Target, V-type ATP synthase subunit F from Candidatus Methanosuratincola: MKIFFVGSPQLADGYKIAGVDPIAVATEDDFLQALQSLASNEEAGIVLMDSDYASAVKGKVEKLKIRSKLPVFIEVPGRKTGAAVDLKAMISRIMGVNV

Starting antibody Fv, numbered sequentially along each chain: VH: QVQLLESGGKLVKPGGSLRLSCAASGFTFSKYAMIWIRQAPGKGLEWISYIKGNGDIIIYADSLMGRFTISRDNAKNSLYLQMNSLRTEDTAVYYCARLGVVKIIRNLRFFSIDHWGQGTLVTVSS VL: DIVMTQSPLSLPVTPGEPASISCRSSQSSSLLGINNLLEWYLQKPGQSPQLLIYLASNRFSGVPDRFSGSGSGTDFTLKISRVEAEDAGVYYCMQHSFDGLTFGGGTKVEIK

A model of the two together, with the target as the first chain:
């Protein structure tokens, strides 16, 4: 089972360093299509979604969360939060929580 | 060799029910998403439904209005389509098909319909 | 809903001549700058459909090099450089979307 991140290129590098497979996107259409591709990926266990993108297409994100048992789609803080996020601590909590 | 063989198509009256089966062989069935596609006589192709290899995601075309149910039995290498409340416009050849990975780019997988069954004819007529 | 429009609906072609089929989508389908979740299928008379082109321009295994696909965004073209008798059939474009798969209406290629 792999953990993916889908979101802005600026955040993607941090996730890569933290051992998460990043998918950098520049548009909402690319974001949605990356989620669709990862939904069909049998090796995907958890998909972390940049909340800046997820909030812009909330209806489709909610549909995907409802119809998918695996992977689990989880929203994470985006670039616009402005606050420093301890990615390793967050990822460790997600990995340790049985979702 | 990958093989997909549909069965169960027959003449059914409107309002009736019918279950189609698709027997798969020549590949690890549980690792592949499967779909149903239909083609009315003289008409084009219409996607019906999708089921992920592990069964964790199922998607239906909106036009079906909840009348059809896709399922799979990975132990039997079989895909099913349960069709209820059949209408004359459901008359078609029904194809079972496999979605295979055709490309991987930057950790994303791209899927295409790489194998089709021969089809089974469903006729809905009074 | 995505609408896929093919033209022409019917295309009579003399053997050895080129053929060109157009597909237009109501919605763009690119991913990460990668051209297009657009595919082409051929259904020969009396047969099941078969994959010809994936990702707008890539030939599937075993497809002759006389077939080529091009286009981006919403406008796509399938070309056959020299039509052969075995190329007769109905050609469908297809697009992946968030909520499923959508086929075009088909283009019937007839020899002569």
């Amino acid at each position: 089972m792999k953990i993916f991140f889908v979101g802005s290129p600026q955040l993607a590098d941090g996730y890569k360093i933290a051992g998460v497979d990043p998918i950098a996107v520049a548009t909402e259409d690319d974001f949605l299509q990356a989620l669709q591709s990862l939904a069909s990926n049998e090796e995907a266990g958890i998909v972390l979604m940049d909340s800046d993108y997820a909030s812009a297409v909330k209806g489709k994100v909610e549909k995907l969360k409802i119809r998918s048992k695996l992977p689990v789609f989880i929203e994470v803080p985006g670039r616009k939060t402005g606050a420093a996020v301890d990615l390793k601590a967050m990822i460790s909590r997600i990995m340790g929580v049985n979702v | 060799q990958v093989q997909l063989l549909e069965s169960g198509g027959k003449l059914v009256k409107p309002g009736g029910s019918l279950r189609l089966s698709c027997a798969a062989s020549g590949f690890t069935f549980s690792k592949y998403a499967m779909i149903w596609i239909r083609q009315a006589p003289g008409k084009g192709l219409e996607w019906i439904s999708y089921i992920k290899g592990n069964g964790d995601i199922i998607i239906y075309a909106d036009s079906l209005m909840g009348r059809f149910t896709i399922s799979r039995d990975n132990a039997k290498n079989s895909l099913y389509l349960q069709m209820n409340s059949l209408r004359t416009e459901d008359t078609a050849v029904y194809y079972c098909a496999r979605l295979g990975v055709v490309k991987i780019i930057r950790n994303l997988r791209f899927f295409s319909i790489d194998h089709w069954g021969q089809g089974t004819l469903v006729t809905v007529s009074s | 809903d995505i609408v896929m429009t093919q033209s022409p609906l019917s295309l009579p072609v003399t053997p050895g001549e080129p053929a060109s089929i157009s597909c237009r989508s109501s919605q763009s389908s690119s991913l990460l700058g990668i051209n297009n979740l657009l595919e082409w299928y051929l259904q020969k008379p009396g047969q099941s459909p078969q994959l010809l082109i994936y990702l707008a321009s890539n030939r599937f295994s075993g497809v002759p090099d006389r077939f080529s696909g091009s286009g981006s965004g919403t406008d796509f073209t399938l070309k056959i450089s020299r039509v052969e008798a075995e190329d007769a059939g109905v050609y469908y474009c297809m697009q992946h979307s968030f909520d499923g798969l959508t086929f075009g209406g088909g283009t019937k290629v007839e020899i002569k």

All structures and effects on binding described here were predicted computationally, not measured in a laboratory.

## Mutant 1

Heavy-chain Y50F and R109I replaced a tyrosine that hydrogen-bonded to target S40 and an arginine that bonded to target S37, N41 and E43. Their predicted effect was to weaken binding greatly. No reliable complex emerged, so lost polar contacts remained only a possible cause.

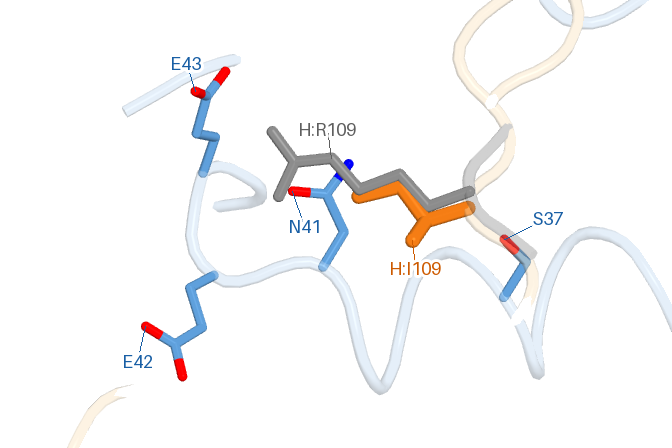
Heavy-chain R109I near target S37, N41 and E43, with the old side chain gray, the new one orange and target residues blue. In every panel, a dashed line is a polar contact in that particular model; only those that persist from model to model count as bonds in the text.

## Mutant 2

Light-chain L32F was examined at a CDR-L1 position whose backbone hydrogen-bonded to target D30. Predicted binding was greatly enhanced, and this mutant became the baseline. The phenylalanine kept the bond and also packed against D30, suggesting that the broader ring covered this helical site better.

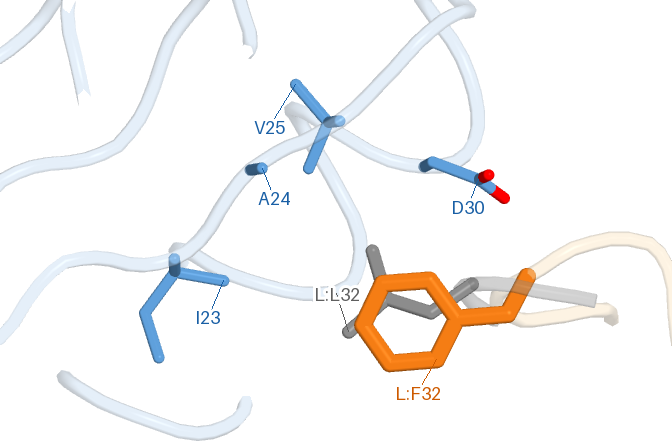
Light-chain L32F near target I23, V25 and D30.

## Mutant 3

Heavy-chain I59V shortened a CDR-H2 side chain lying against target R67. The variant showed sharply reduced predicted binding. Valine still touched R67, but light-chain F98 exchanged its packing against target K63 and R67 for target L32, so the damage may have been indirect.

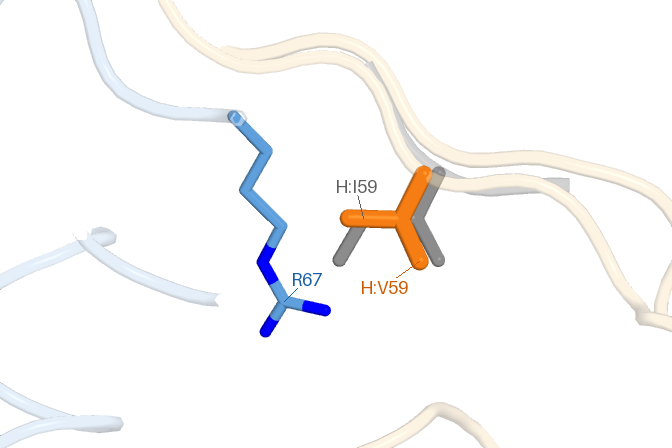
Heavy-chain I59V beside target R67.

## Mutant 4

Light-chain F98D replaced a CDR-L3 ring resting against target K60, K63 and R67. The outcome was a strongly destabilized modelled complex. No dependable binding geometry was found. Although these target residues are basic, their long aliphatic stems probably suited a ring better than a short carboxylate.

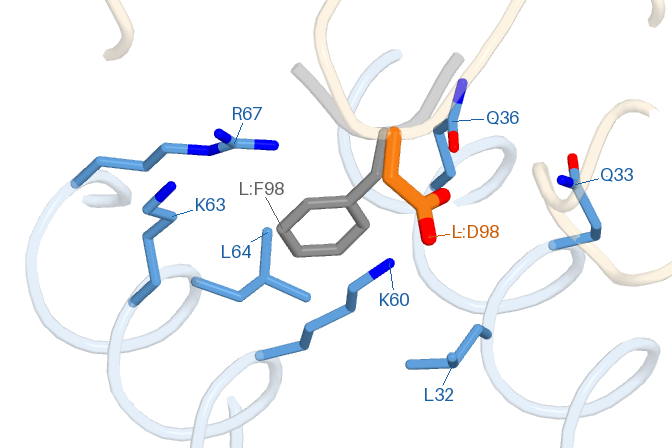
Light-chain F98D, overlaid on the baseline pose, near target K60, K63 and R67.

## Mutant 5

Heavy-chain K31F, I57L and L108I were combined with light-chain F98E. The original residues had, respectively, grazed target E42, contacted target A39 and S68, nestled among target I23, A34, S37 and L38, and covered the target's basic helix. Together the mutations were predicted to weaken binding severely. The antibody could not be placed reliably. A second acid at light-chain 98 was a plausible cause, but was not isolated.

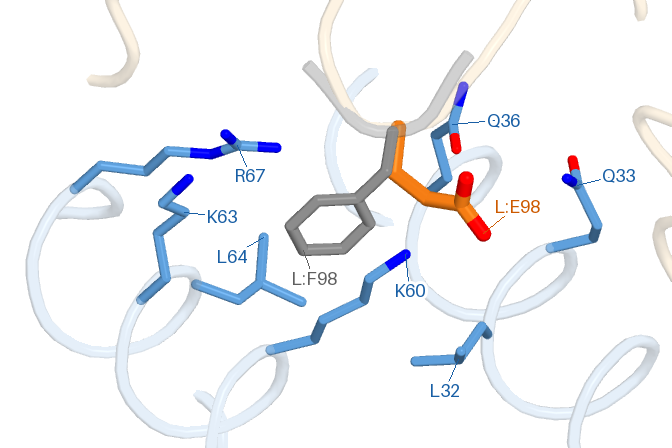
Light-chain F98E, overlaid on the baseline pose, near target K60, K63 and R67.

## Mutant 6

Heavy-chain D56S, I57F, I59V and R109F were examined together. In order, the old residues contacted target K69 and L70; A39 and S68; R67; and S37, N41 and E43. Predicted binding was enhanced, and all four mutations entered the baseline.

Heavy-chain S56 added hydrogen bonds to the target L70 backbone, heavy-chain F57 reached target L64 and R67, and heavy-chain I58 gained a backbone bond to target R67. Heavy-chain F109 kept its backbone bond to target S37 but lost the salt bridge to target E43. A closer CDR-H2 fit may have outweighed that loss and accommodated I59V, which had been harmful alone.

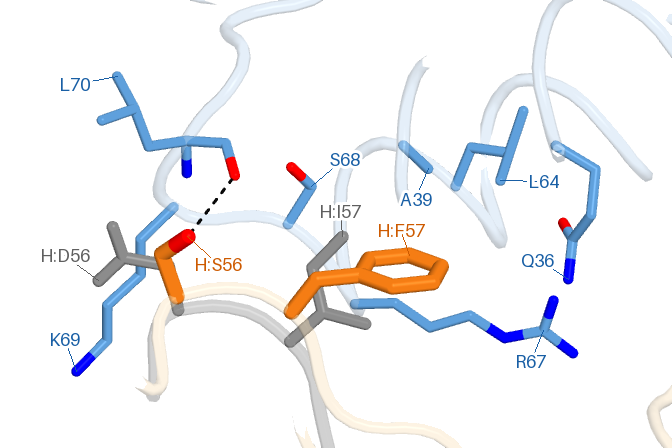
Heavy-chain I57F and D56S near target L64, R67, K69 and L70.

## Mutant 7

Heavy-chain A33Q and N107G altered residues that only brushed the target, the first at E42 and the second at F4 and I23. The variant showed improved predicted binding and became the baseline. Heavy-chain Q33 hydrogen-bonded to target S40, heavy-chain Y50 switched from S40 to target Q36, and heavy-chain N54 gained a bond to target E42. This wider polar network probably helped, although a contribution from the glycine could not be excluded.

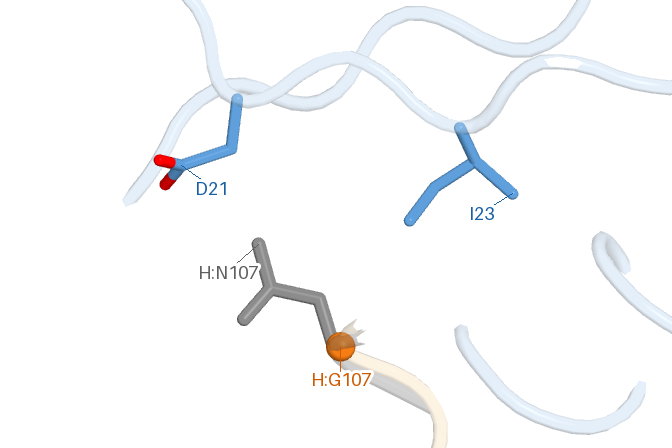
Heavy-chain N107G near target D21 and I23.

## Mutant 8

Heavy-chain K52D, S56R and L108I accompanied light-chain S30E. Heavy-chain K52 had bonded to the target backbone at A39, N41 and L70, S56 to target K69 and L70, and L108 had occupied the patch around target A34. Light-chain S30 had skimmed target D30 and Q33. The predicted outcome was severe destabilization, with no trustworthy pose. Acids introduced near target E42 and D30 may have been repelled.

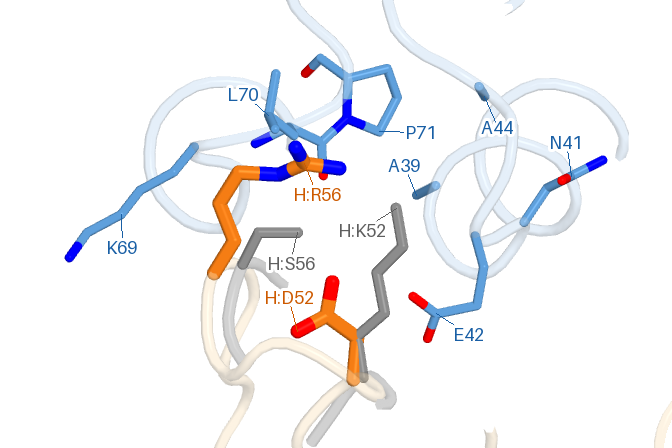
Heavy-chain K52D and S56R, overlaid on the baseline pose, near target A39, E42 and L70.

## Mutant 9

Heavy-chain K52L and F57R were combined with light-chain F32Y and F98W. The heavy-chain pair had engaged the target around A39 and L64 to L70, and the light-chain pair target D30, L32, Q36, K60, L64 and R67. The mutations greatly weakened computed binding. Heavy-chain L52 lacked the lysine's hydrogen bonds, and heavy-chain R57 brought positive charge close to target R67. Light-chain Y32 and W98 lost backbone bonds to target D30 and Q36, respectively. Any of these could have contributed.

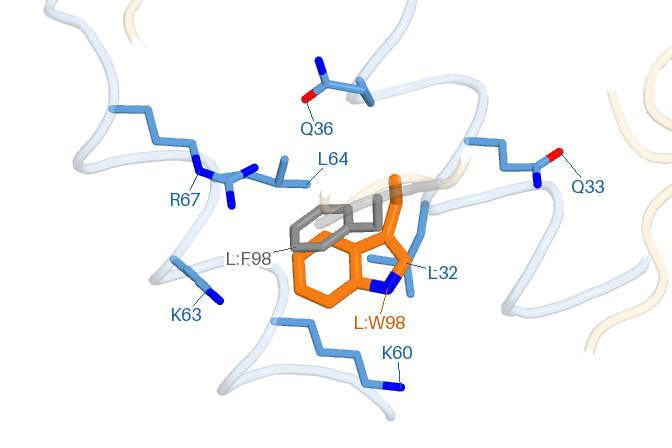
Light-chain F98W near target L32, K60, K63 and L64.

## Mutant 10

Heavy-chain S56R and F111S were examined with light-chain L37Q and S97K. Heavy-chain S56 had bonded to target K69 and L70, and F111 had leaned on target S40, while both light-chain residues lightly touched target Q33. Predicted binding was greatly diminished. Heavy-chain R56 retained backbone pairing and light-chain Q37 bonded to target Q33, but heavy-chain S111 made no stable contact. Loss of that ring was one plausible cause.

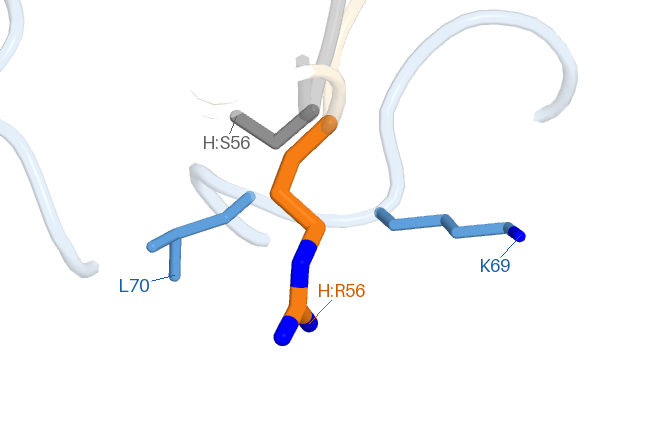
Heavy-chain S56R beside target K69 and L70.

## Mutant 11

Heavy-chain L108F enlarged the CDR-H3 residue seated among target I23, A34, S37 and L38. The variant showed reduced predicted binding. The ring missed L38, and hydrogen bonds from heavy-chain F109 to target S37 and heavy-chain N54 to target E42 disappeared. Phenylalanine was probably too bulky to settle as leucine had.

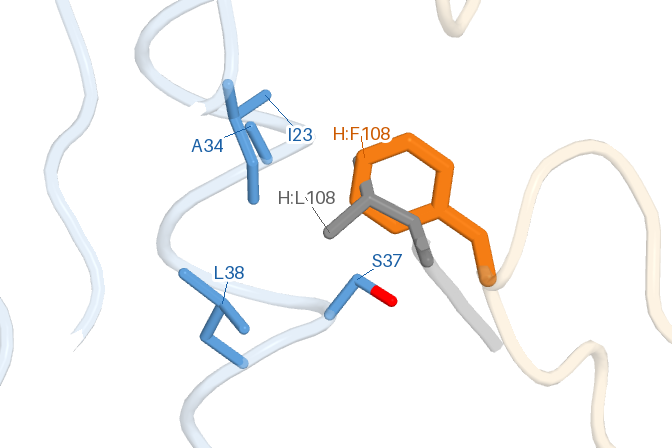
Heavy-chain L108F among target I23, A34, S37 and L38.

## Mutant 12

Heavy-chain Y50A and light-chain D99E changed a tyrosine bonded to target Q36 and an aspartate paired with target K63 and R67. The outcome was a less stable modelled complex. Alanine made no lasting contact, and glutamate kept only the K63 salt bridge. Either loss could have mattered, the latter suggesting that length counted alongside charge.

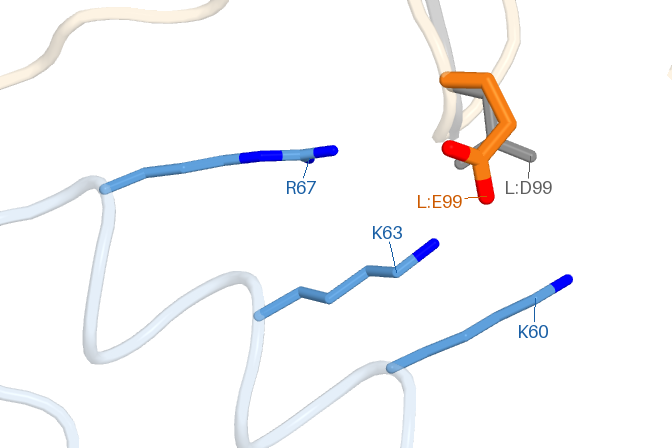
Light-chain D99E near target K60, K63 and R67.

## Mutant 13

Heavy-chain S56Q lengthened the residue bonded to the target loop at K69 and L70. It left predicted binding about as it was. Glutamine lost the serine's side-chain bond but paired with both residues through its backbone, which suggested that side-chain identity was secondary here. The baseline retained serine.

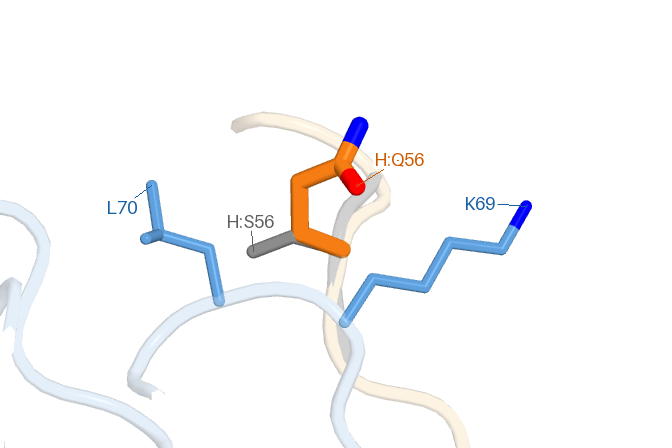
Heavy-chain S56Q beside target K69 and L70.

## Mutant 14

Heavy-chain Y50H, K52N and G53N were examined with light-chain F32I. In order, the old residues hydrogen-bonded to target Q36; A39, N41 and L70; E42; and D30. Predicted binding was sharply diminished. Light-chain I32 kept its bond, but heavy-chain H50 lost steady contact, N52 bonded only to target S40, and N53 and N54 no longer bonded to target E42. Disruption of the CDR-H2 polar network was the likely reason.

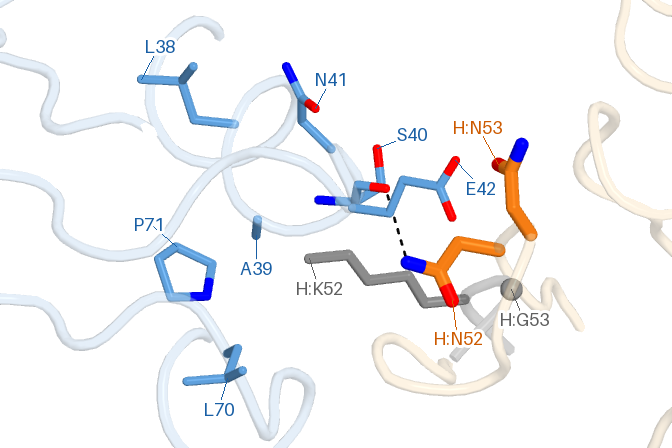
Heavy-chain K52N and G53N near target A39, S40, E42 and L70.

## Mutant 15

Heavy-chain I58R and light-chain F98A replaced a backbone partner of target R67 and a ring lodged among target L32, Q36, K60 and L64. The variant showed greatly reduced predicted binding. Both new residues made only glancing contact. Removing the ring probably left space unfilled, and the arginine may also have been disfavored near R67.

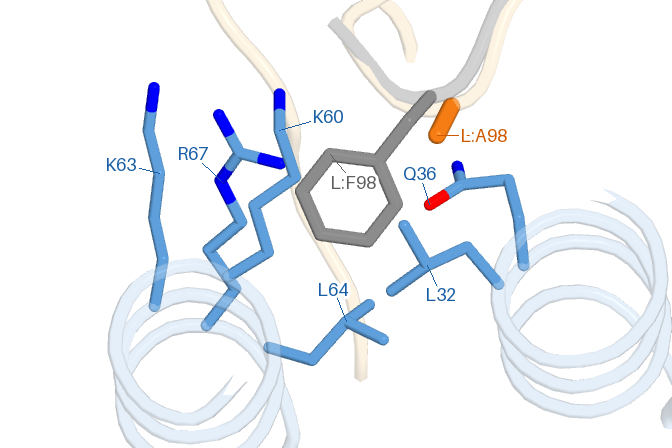
Light-chain F98A near target L32, Q36, K60 and L64.

## Mutant 16

Heavy-chain G107R added a long side chain where glycine had grazed target F4 and I23. The predicted stability of the complex was essentially unchanged, and the baseline kept glycine. Arginine formed a salt bridge with target D21, whose benefit may have been offset by desolvation and lost flexibility.

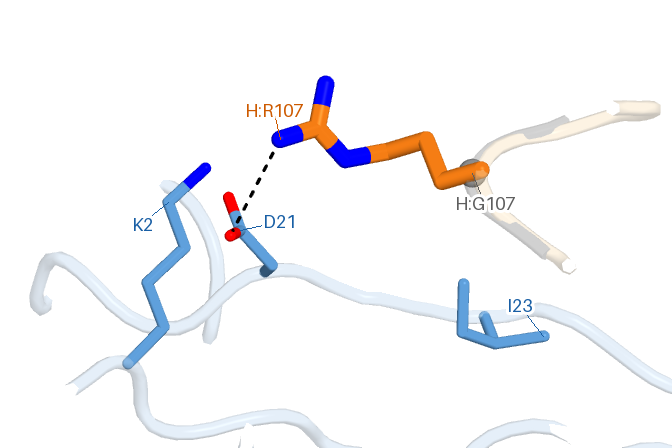
Heavy-chain G107R near target K2, D21 and I23.

## Final design and target preferences

The best design was mutant 7, predicted to bind far better than the starting antibody. It carried light-chain L32F and heavy-chain A33Q, D56S, I57F, I59V, N107G and R109F.

Final sequence: VH: QVQLLESGGKLVKPGGSLRLSCAASGFTFSKYQMIWIRQAPGKGLEWISYIKGNGSFIVYADSLMGRFTISRDNAKNSLYLQMNSLRTEDTAVYYCARLGVVKIIRGLFFFSIDHWGQGTLVTVSS VL: DIVMTQSPLSLPVTPGEPASISCRSSQSSSLFGINNLLEWYLQKPGQSPQLLIYLASNRFSGVPDRFSGSGSGTDFTLKISRVEAEDAGVYYCMQHSFDGLTFGGGTKVEIK

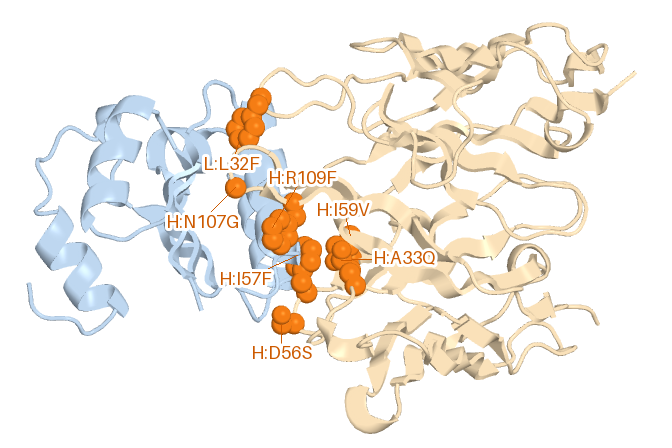
The final complex, with the target pale blue, the antibody pale orange and the mutated side chains as orange spheres.

In the light chain, the predictions favored phenylalanine at 98, between the target helices bearing L32 and L64, and aspartate at 99, facing target K63 and R67. Light-chain F32 was the only gain isolated to one mutation, although its added packing against target D30 did not persist in the final model.

In the heavy chain, they favored lysine at 52 to reach the target backbone, supported by hydrogen bonds from Q33, Y50, G53 and N54 to target S40, Q36 and E42. Leucine suited heavy-chain 108, and aromatic rings supplied packing at heavy-chain 57, 109 and 111. Most of these preferences were inferred from combined mutations. Heavy-chain 56 tolerated glutamine, and 107 arginine.

The predictions disfavored acidic or small residues at light-chain 98, shorter replacements for heavy-chain K52, extra bulk at heavy-chain 108, and heavy-chain I59V on its own. Mutants with arginine at heavy-chain 57 or 58, beside target R67, also fared poorly. Overall, they favored close packing and backbone hydrogen bonds over simply adding complementary charge.